# Nanobody mutations against a Meloidogyne graminicola PAZ domain protein

The target, a PAZ domain-containing protein from Meloidogyne graminicola: MSQLSNETLLDVFKFLDFYALILIEKTNKHFCAMIKNYEKELAINTDKKMPAVNLIADVLELPFKRLSLCSTITDEQREKLVKTFKGVIIRLTNFGLRGKTYTVIGITSLSANLLTFDFKPYNSTRTQQRTIASHYVTQYHTHLKYPHLPCIHVAHHVPTMYFPPEICEIYEGIGPAMAALRI

The starting nanobody (both chains are numbered sequentially): DVQLVESGGGLVQPGGSLRLSCAASGRISSNEIIGWFRQAPGKAREFVVAINLNGSPDDAVSLEGRFTISRDNAKNTVYLQINSLRPEDTAVYYCASVRATPDVNILSPSEWDYWGQGTLVTVSS

Structure prediction before any mutation:
Amino acid sequence: MSQLSNETLLDVFKFLDFYALILIEKTNKHFCAMIKNYEKELAINTDKKMPAVNLIADVLELPFKRLSLCSTITDEQREKLVKTFKGVIIRLTNFGLRGKTYTVIGITSLSANLLTFDFKPYNSTRTQQRTIASHYVTQYHTHLKYPHLPCIHVAHHVPTMYFPPEICEIYEGIGPAMAALRI
Amino acid sequence: DVQLVESGGGLVQPGGSLRLSCAASGRISSNEIIGWFRQAPGKAREFVVAINLNGSPDDAVSLEGRFTISRDNAKNTVYLQINSLRPEDTAVYYCASVRATPDVNILSPSEWDYWGQGTLVTVSS
């Protein structure tokens, strides 16, 4: 079995597009080191991260436009998502939590428009229940694009910390999860 | 305990529309999902649509676009609108409720806590 030199591997990487390089970077520590060390030569920006919704579409083998449809994922689809996302570090992209990172511990069965959490308004002594989707309308005047998708459950001292996938991007820890998406 | 009473079933012609009602009473939690299932003769009970009572009226989950759900929280009533009716839509339609915990599989009838008696919809040729 022949082994490829780093020079030969770098020449191959030069013909790959951005998403292919990100996938390869996430699946192999040696390739990750090569891609980062030769970032200028490859003409890429390794700080750009994959949106979580794109990863969901890839895992479920759905056209990206189909994610906008009102549909519920199956237990089998959820199991695939859990296997892909568990242990991954996500980064928030929007609103007051932009830039914060979290370790994923699960994927909910309920979608953002069905799943509730406890919200304590600033000047109230009582908590109120809101769906994830309604919270974004009330708090940020923003309708989620994918309210039918399950939420990402993260490790936090508050055990009910959930985020809609559309405000998340994959930050690191995706290697084993991306093996199913090999080119 | 939650009690659910369906109404609005009946005989309709193909291509027509029908609106079913589900009146909810009893101890309705602030974290309740109300939905609709149907069971055709000789078939398993099948999920149709659901909504969380704490969500926006537009925040519903439906497996097909011909089925839409809405609610009137003042009356604790949930409505199922069925458009473009076909003979294969003939079934007993059940209203159901479940608490909105993160791991509930809403597609599975066994995971729903409370059920109404059902209302028959017949689509005749």

All structures and binding effects here are computed predictions, not laboratory measurements.

## N54Q, A100S and S108R

Suppose someone swaps in N54Q, A100S and S108R. Is that an upgrade for binding?

Prediction: Yes, an upgrade, and this variant becomes the template, the design that further mutations build on. In CDR3, A100 only grazes the target, whereas serine's hydroxyl allows hydrogen bonds to target T116 and the L114 and T116 backbone. R108 adds a salt bridge to target D75, while Q54 in CDR2 stays peripheral. The new polar contacts probably help, though no mutation is tested alone.

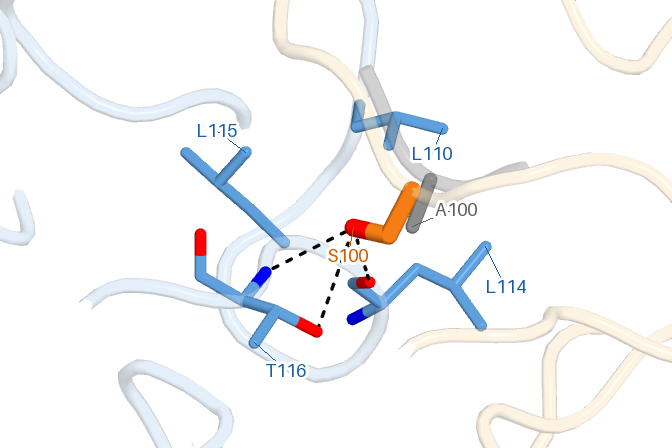
A100S beside target L110, L114, L115 and T116, with the old side chain gray, the new one orange and target residues blue. Dashes in these pictures mark polar contacts in a single prediction; the discussion ignores those that don't recur across predictions.

## S30T, D59E, S100Q and T101I

What's the verdict on S30T, D59E, S100Q and T101I?

Prediction: Unfavourable, with much weaker binding. Glutamine at 100 still bonds to target T116 but loses serine's backbone bonds, perhaps because it is too long. In CDR1, T30 gives up a hydrogen bond to target Q129, and I101 adds nothing. The longer E59 gains bonds to target T131 and S134 without rescuing the variant.

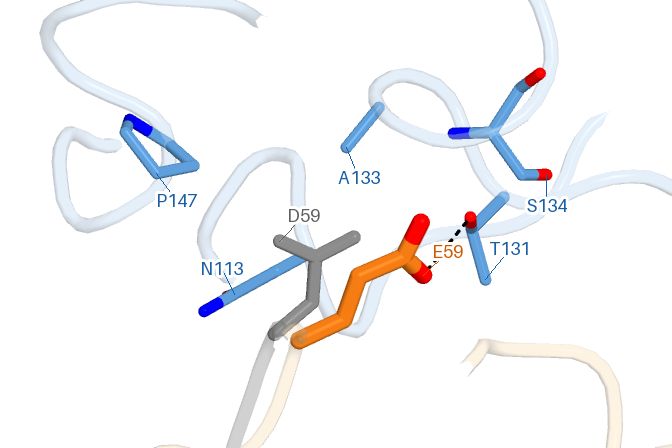
D59E with target N113, T131, A133, S134 and P147.

## S30N, D59R, T101V and V104W

Do S30N, D59R, T101V and V104W favour binding or disfavour it?

Prediction: They strongly disfavour it. No reliable complex emerges, so the new contacts are unknown. In the template, V104 rests against target L110 and bonds through its backbone to S109. Tryptophan may be too bulky there, but the other mutations could equally be responsible.

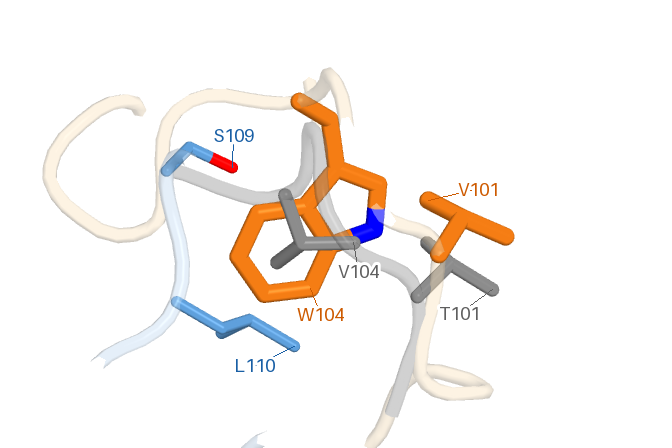
V104W and T101V near target S109 and L110.

## S30I, G55D and L107M

True or false: compared with the template, S30I, G55D and L107M change binding very little.

Prediction: True, and the template stays. D55 in CDR2 gains a hydrogen bond to target T131, while nonpolar I30 loses the one to target Q129. M107 leans on target T72 as leucine does. Gains and losses plausibly cancel.

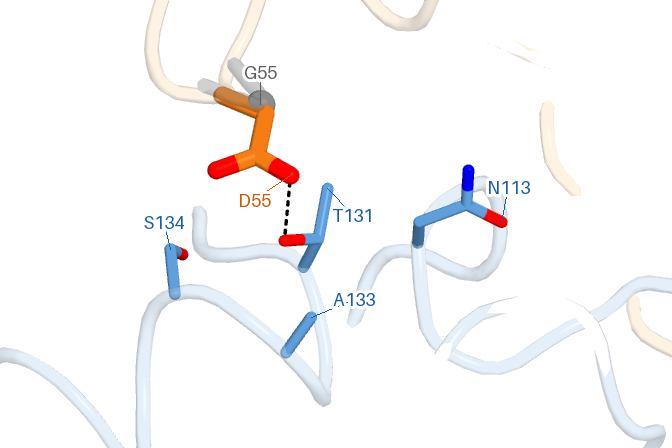
G55D with target N113, T131, A133 and S134.

## Q54G, S100A and N105Y

Do Q54G, S100A and N105Y leave the binder's affinity intact?

Prediction: No, affinity drops. Without a hydroxyl, A100 loses the bonds to target L114 and T116, a likely cost. Y105 lies against target T74 and D75, bonding to the D75 backbone instead of its side chain, and G54 remains marginal. Binder D103 also loses its salt bridge to target R78.

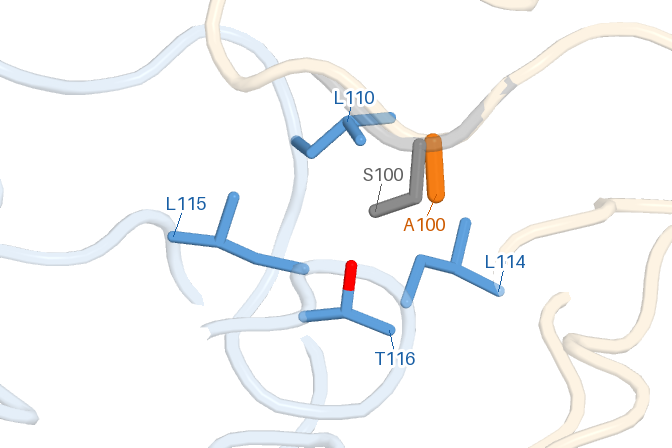
S100A beside target L110, L114, L115 and T116.

## I33V, S100T and I106L

Would swapping in I33V, S100T and I106L be an upgrade for binding?

Prediction: No, a large downgrade. T100 keeps a hydroxyl, yet contacts target L110 without making serine's hydrogen bonds, perhaps hindered by its extra methyl. The shorter V33 nearly lets go of target L110 and L114, and L106 moves from L114 to L110. Even conservative mutations seem able to spoil the fit around these leucines.

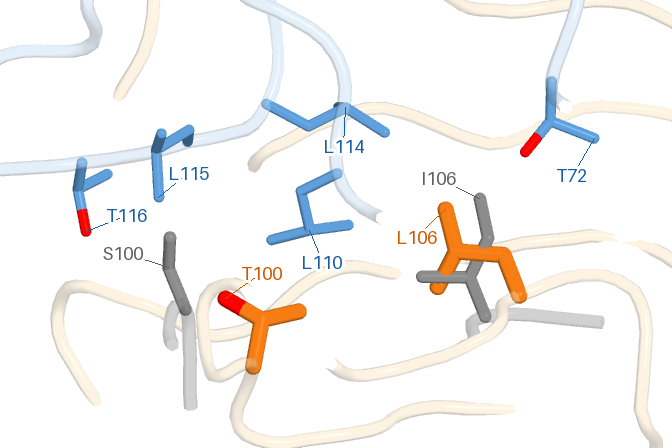
S100T and I106L with target T72, L110, L114, L115 and T116.

## A50Y, S100V and R108F

What's the verdict on A50Y, S100V and R108F?

Prediction: Unfavourable, with far weaker binding and no dependable docked structure. Valine cannot supply the side-chain hydrogen bonds of S100, nor phenylalanine the salt bridge from R108 to target D75. Tyrosine might also crowd target L114, which A50 in CDR2 just brushes.

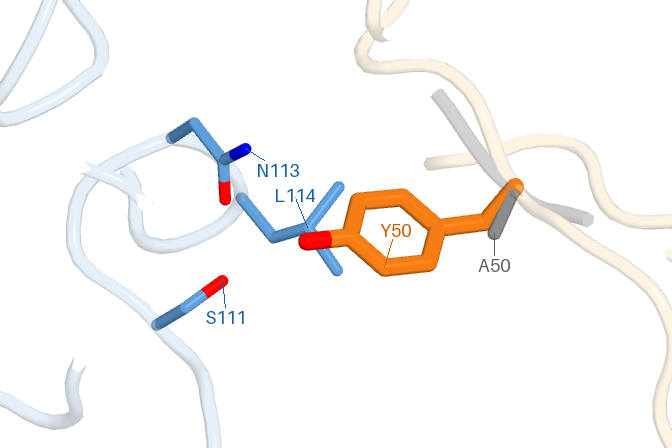
A50Y near target S111, N113 and L114, with the variant laid onto the template's pose.

## N31L, S100G and D103S

Do N31L, S100G and D103S favour binding or disfavour it?

Prediction: They disfavour it. L31 in CDR1 loses asparagine's contacts with target T116 and Q129. G100 manages only a backbone-to-backbone bond with target T116. Uncharged S103 gives up the salt bridge to target R78, bonding through its backbone to S109 instead. These backbone bonds appear to be poor compensation.

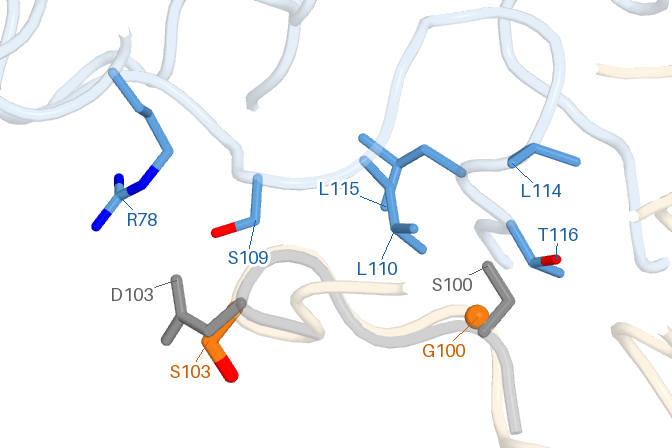
S100G and D103S with target R78, S109, L110, L114, L115 and T116.

## N52A, Q54R, P102T and L107H

True or false: N52A, Q54R, P102T and L107H make little difference to binding.

Prediction: False; binding deteriorates sharply. P102 in CDR3 nestles against target T108, L115 and Y162 and makes backbone bonds with S109 and L110, whereas threonine hardly reaches the target. Proline's rigid ring may hold the loop in shape. A52 also loses hydrogen bonds to target L114 and T116, R54 adds little, and H107 shifts from target T72 toward I73, T74 and D75.

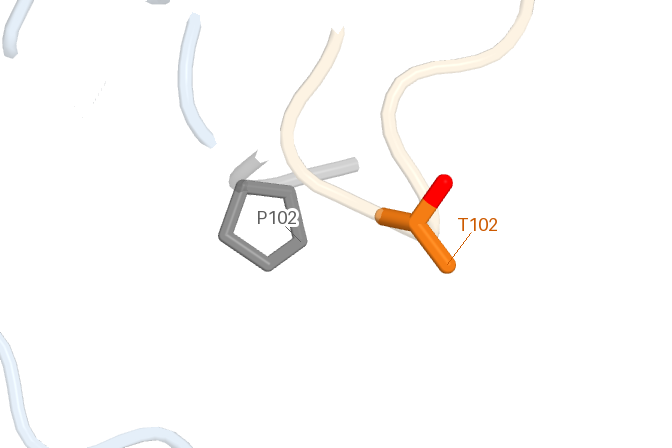
P102T, with the old binder laid onto the new pose and no target residue close enough to draw.

## D59M, I106H and R108T

Do D59M, I106H and R108T leave affinity intact?

Prediction: No, affinity drops steeply, and the binder finds no convincing placement. The mutations replace the binder residues touching target N113, L114 and D75, respectively. Polar histidine may be a poor substitute for isoleucine against L114, but the cause is uncertain.

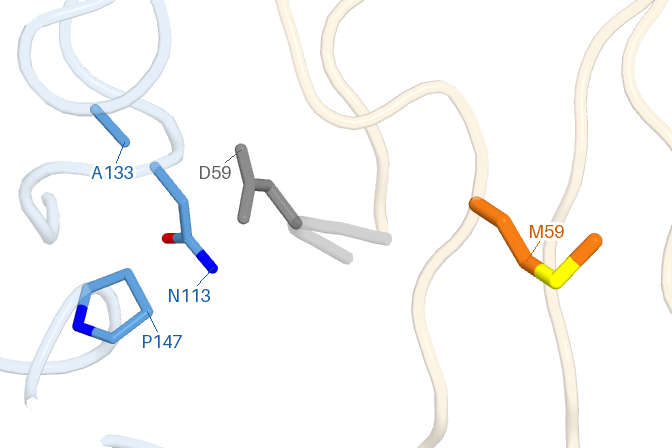
D59M near target N113, A133 and P147, with the variant laid onto the template's pose.

## I33L, N105R, L107I and R108S

Suppose someone introduces I33L, N105R, L107I and R108S. Is that an upgrade?

Prediction: No, a downgrade for binding. L33 keeps contact with target L110 and L114, and I107 with T72. The salt bridge to target D75 passes from binder position 108 to R105. However, binder D103 and V104 lose their links to target R78 and S109, suggesting that CDR3 sits less well.

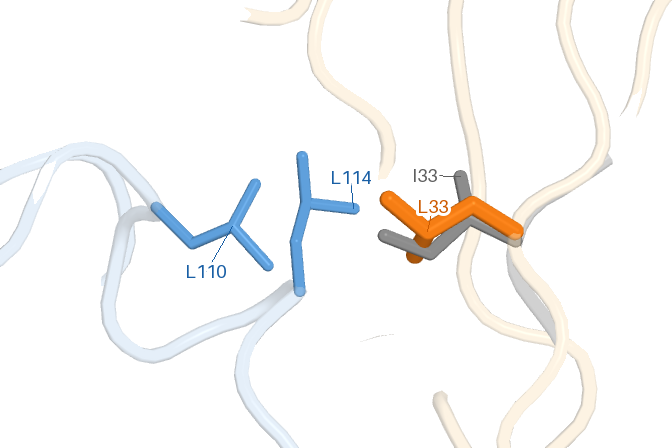
I33L against target L110 and L114.

## I34V, D59H and R108D

What's the verdict on I34V, D59H and R108D?

Prediction: Favourable: binding improves, and this variant becomes the template. The contacts do not explain why. Position 34 in CDR1 stays off the interface, H59 loses contact with target N113, and D108 loses the salt bridge to target D75. Binder L107 gains target T74, but other contacts lapse. The R108 bridge is evidently dispensable.

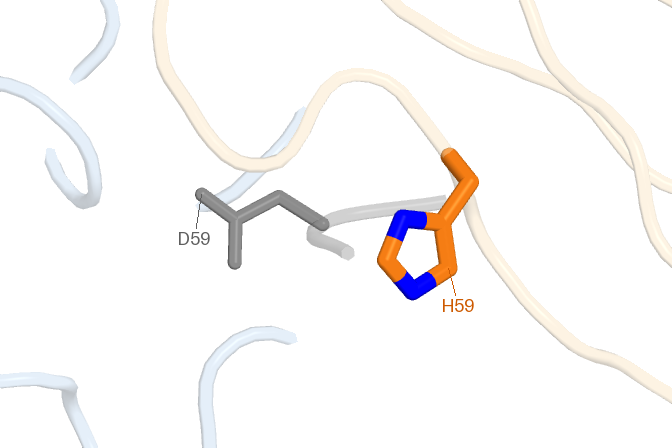
D59H, with the old binder laid onto the new pose and no target residue near enough to draw.

## S29P, N52S, S56G and N105P

Do S29P, N52S, S56G and N105P favour binding or disfavour it?

Prediction: They disfavour it. Proline at 105 cannot donate asparagine's hydrogen bond to target D75, and the shorter S52 loses the bonds to target L114 and T116. Either loss could matter. Position 29 stays clear of the target, and position 56 still only skims target S134.

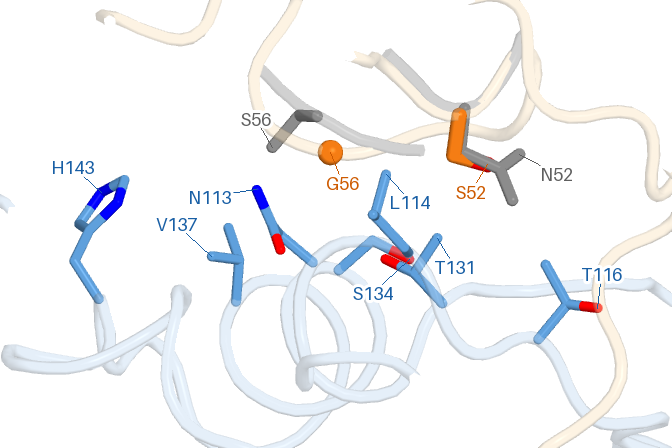
N52S and S56G with target N113, L114, T116, T131, S134, V137 and H143.

## P57T, H59D and D108R

True or false: relative to the template, P57T, H59D and D108R hardly change binding.

Prediction: False; binding deteriorates greatly. All the new residues gain contacts: the T57 backbone with target N113, D59 with S71 and T72, and R108 with D75. But the binder shifts position, and its N52 loses hold of target T116, T131 and the L114 backbone. The shift may cost more than the new bonds return.

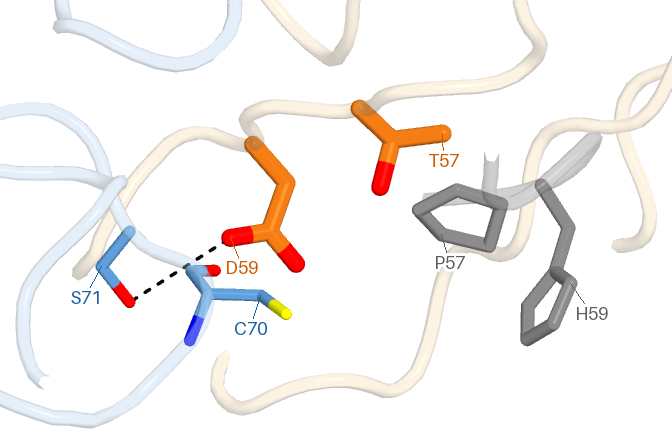
H59D and P57T near target C70 and S71, with the old binder laid onto the new pose.

## S56G, P57T and H59D

Do S56G, P57T and H59D leave affinity intact?

Prediction: Yes, affinity is about the same, so the template stays. The binder again shifts. The backbones of T57 and D59 bond to target N113 and S71, respectively, while binder N52 and S100 each lose some hydrogen bonding. This variant differs from the previous one only in having G56 and D108, so one or both account for the recovery.

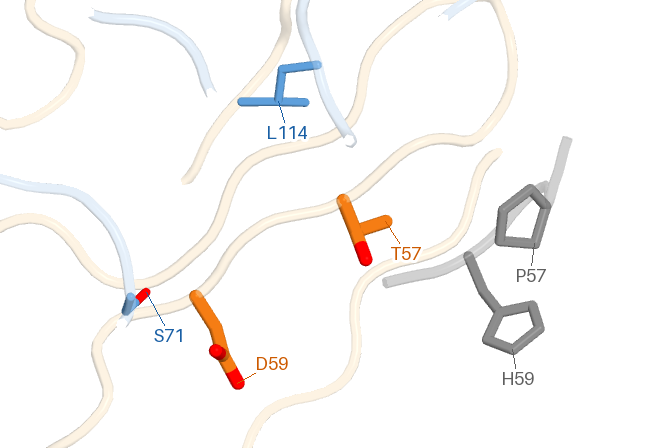
H59D and P57T near target S71 and L114, with the old binder laid onto the new pose.

## N52S, L53Y, S56G and P57T

Suppose someone swaps in N52S, L53Y, S56G and P57T. Is that an upgrade for binding?

Prediction: Yes, an upgrade, and the mutations are kept. S52 trades asparagine's hydrogen bonds for one to the target N113 backbone, while staying against L114. Unlike proline, T57 bonds through its backbone to target N113 and H148. G56 touches only lightly, and Y53 makes no lasting contact. Since N52S and S56G also appear in a weaker variant, the gain probably depends on CDR2 resettling as a whole.

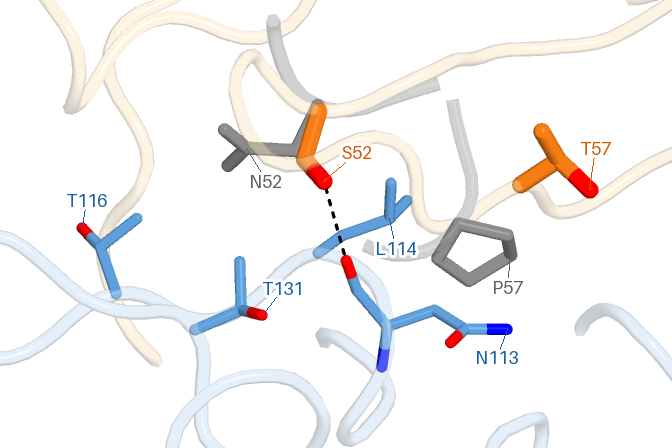
N52S and P57T with target N113, L114, T116 and T131.

## What the target wants from a binder

This last variant is the best overall, predicted to bind far better than the start. It carries I34V, N52S, L53Y, N54Q, S56G, P57T, D59H, A100S and S108D.

Its sequence: DVQLVESGGGLVQPGGSLRLSCAASGRISSNEIVGWFRQAPGKAREFVVAISYQGGTDHAVSLEGRFTISRDNAKNTVYLQINSLRPEDTAVYYCASVRSTPDVNILDPSEWDYWGQGTLVTVSS

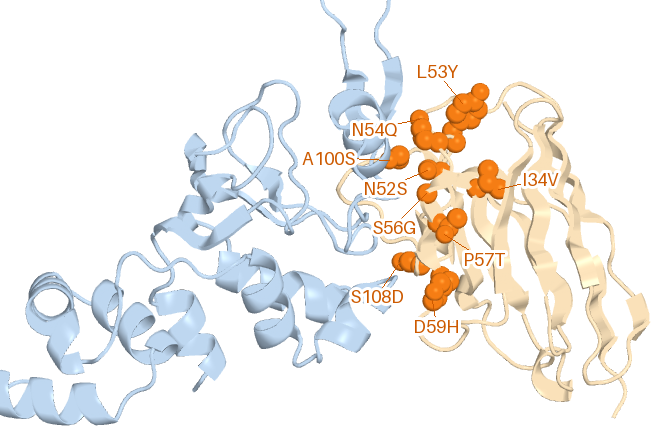
The final complex, with the target pale blue, the binder pale orange and side chains that differ from the start as orange spheres.

The predictions favour a binder that grips the target stretch from T108 to T116. Binder position 100 suits serine, small and able to bond to target T116 and the nearby backbone. P102 supplies a rigid ring and backbone pairing, while aliphatic I33, V104 and I106 cover target L110 and L114.

Around that core, they favour an acidic D103 facing target R78, a hydrogen bond donor at 105 for target D75, and hydrophobic L107 by target T72 and T74. Binder S30, N31 and Q54 offer polar groups around target Q129. In CDR2, compact, polar S52, T57 and D58 engage target S111, N113 and H148.

Because mutations come in groups, the cautions are inferences. The predictions argue against replacing S100 or P102, disturbing the D103 salt bridge, or adding bulky aromatics at 50 or 104. They also argue against chasing extra bonds, such as a salt bridge from position 108, at the expense of the central fit.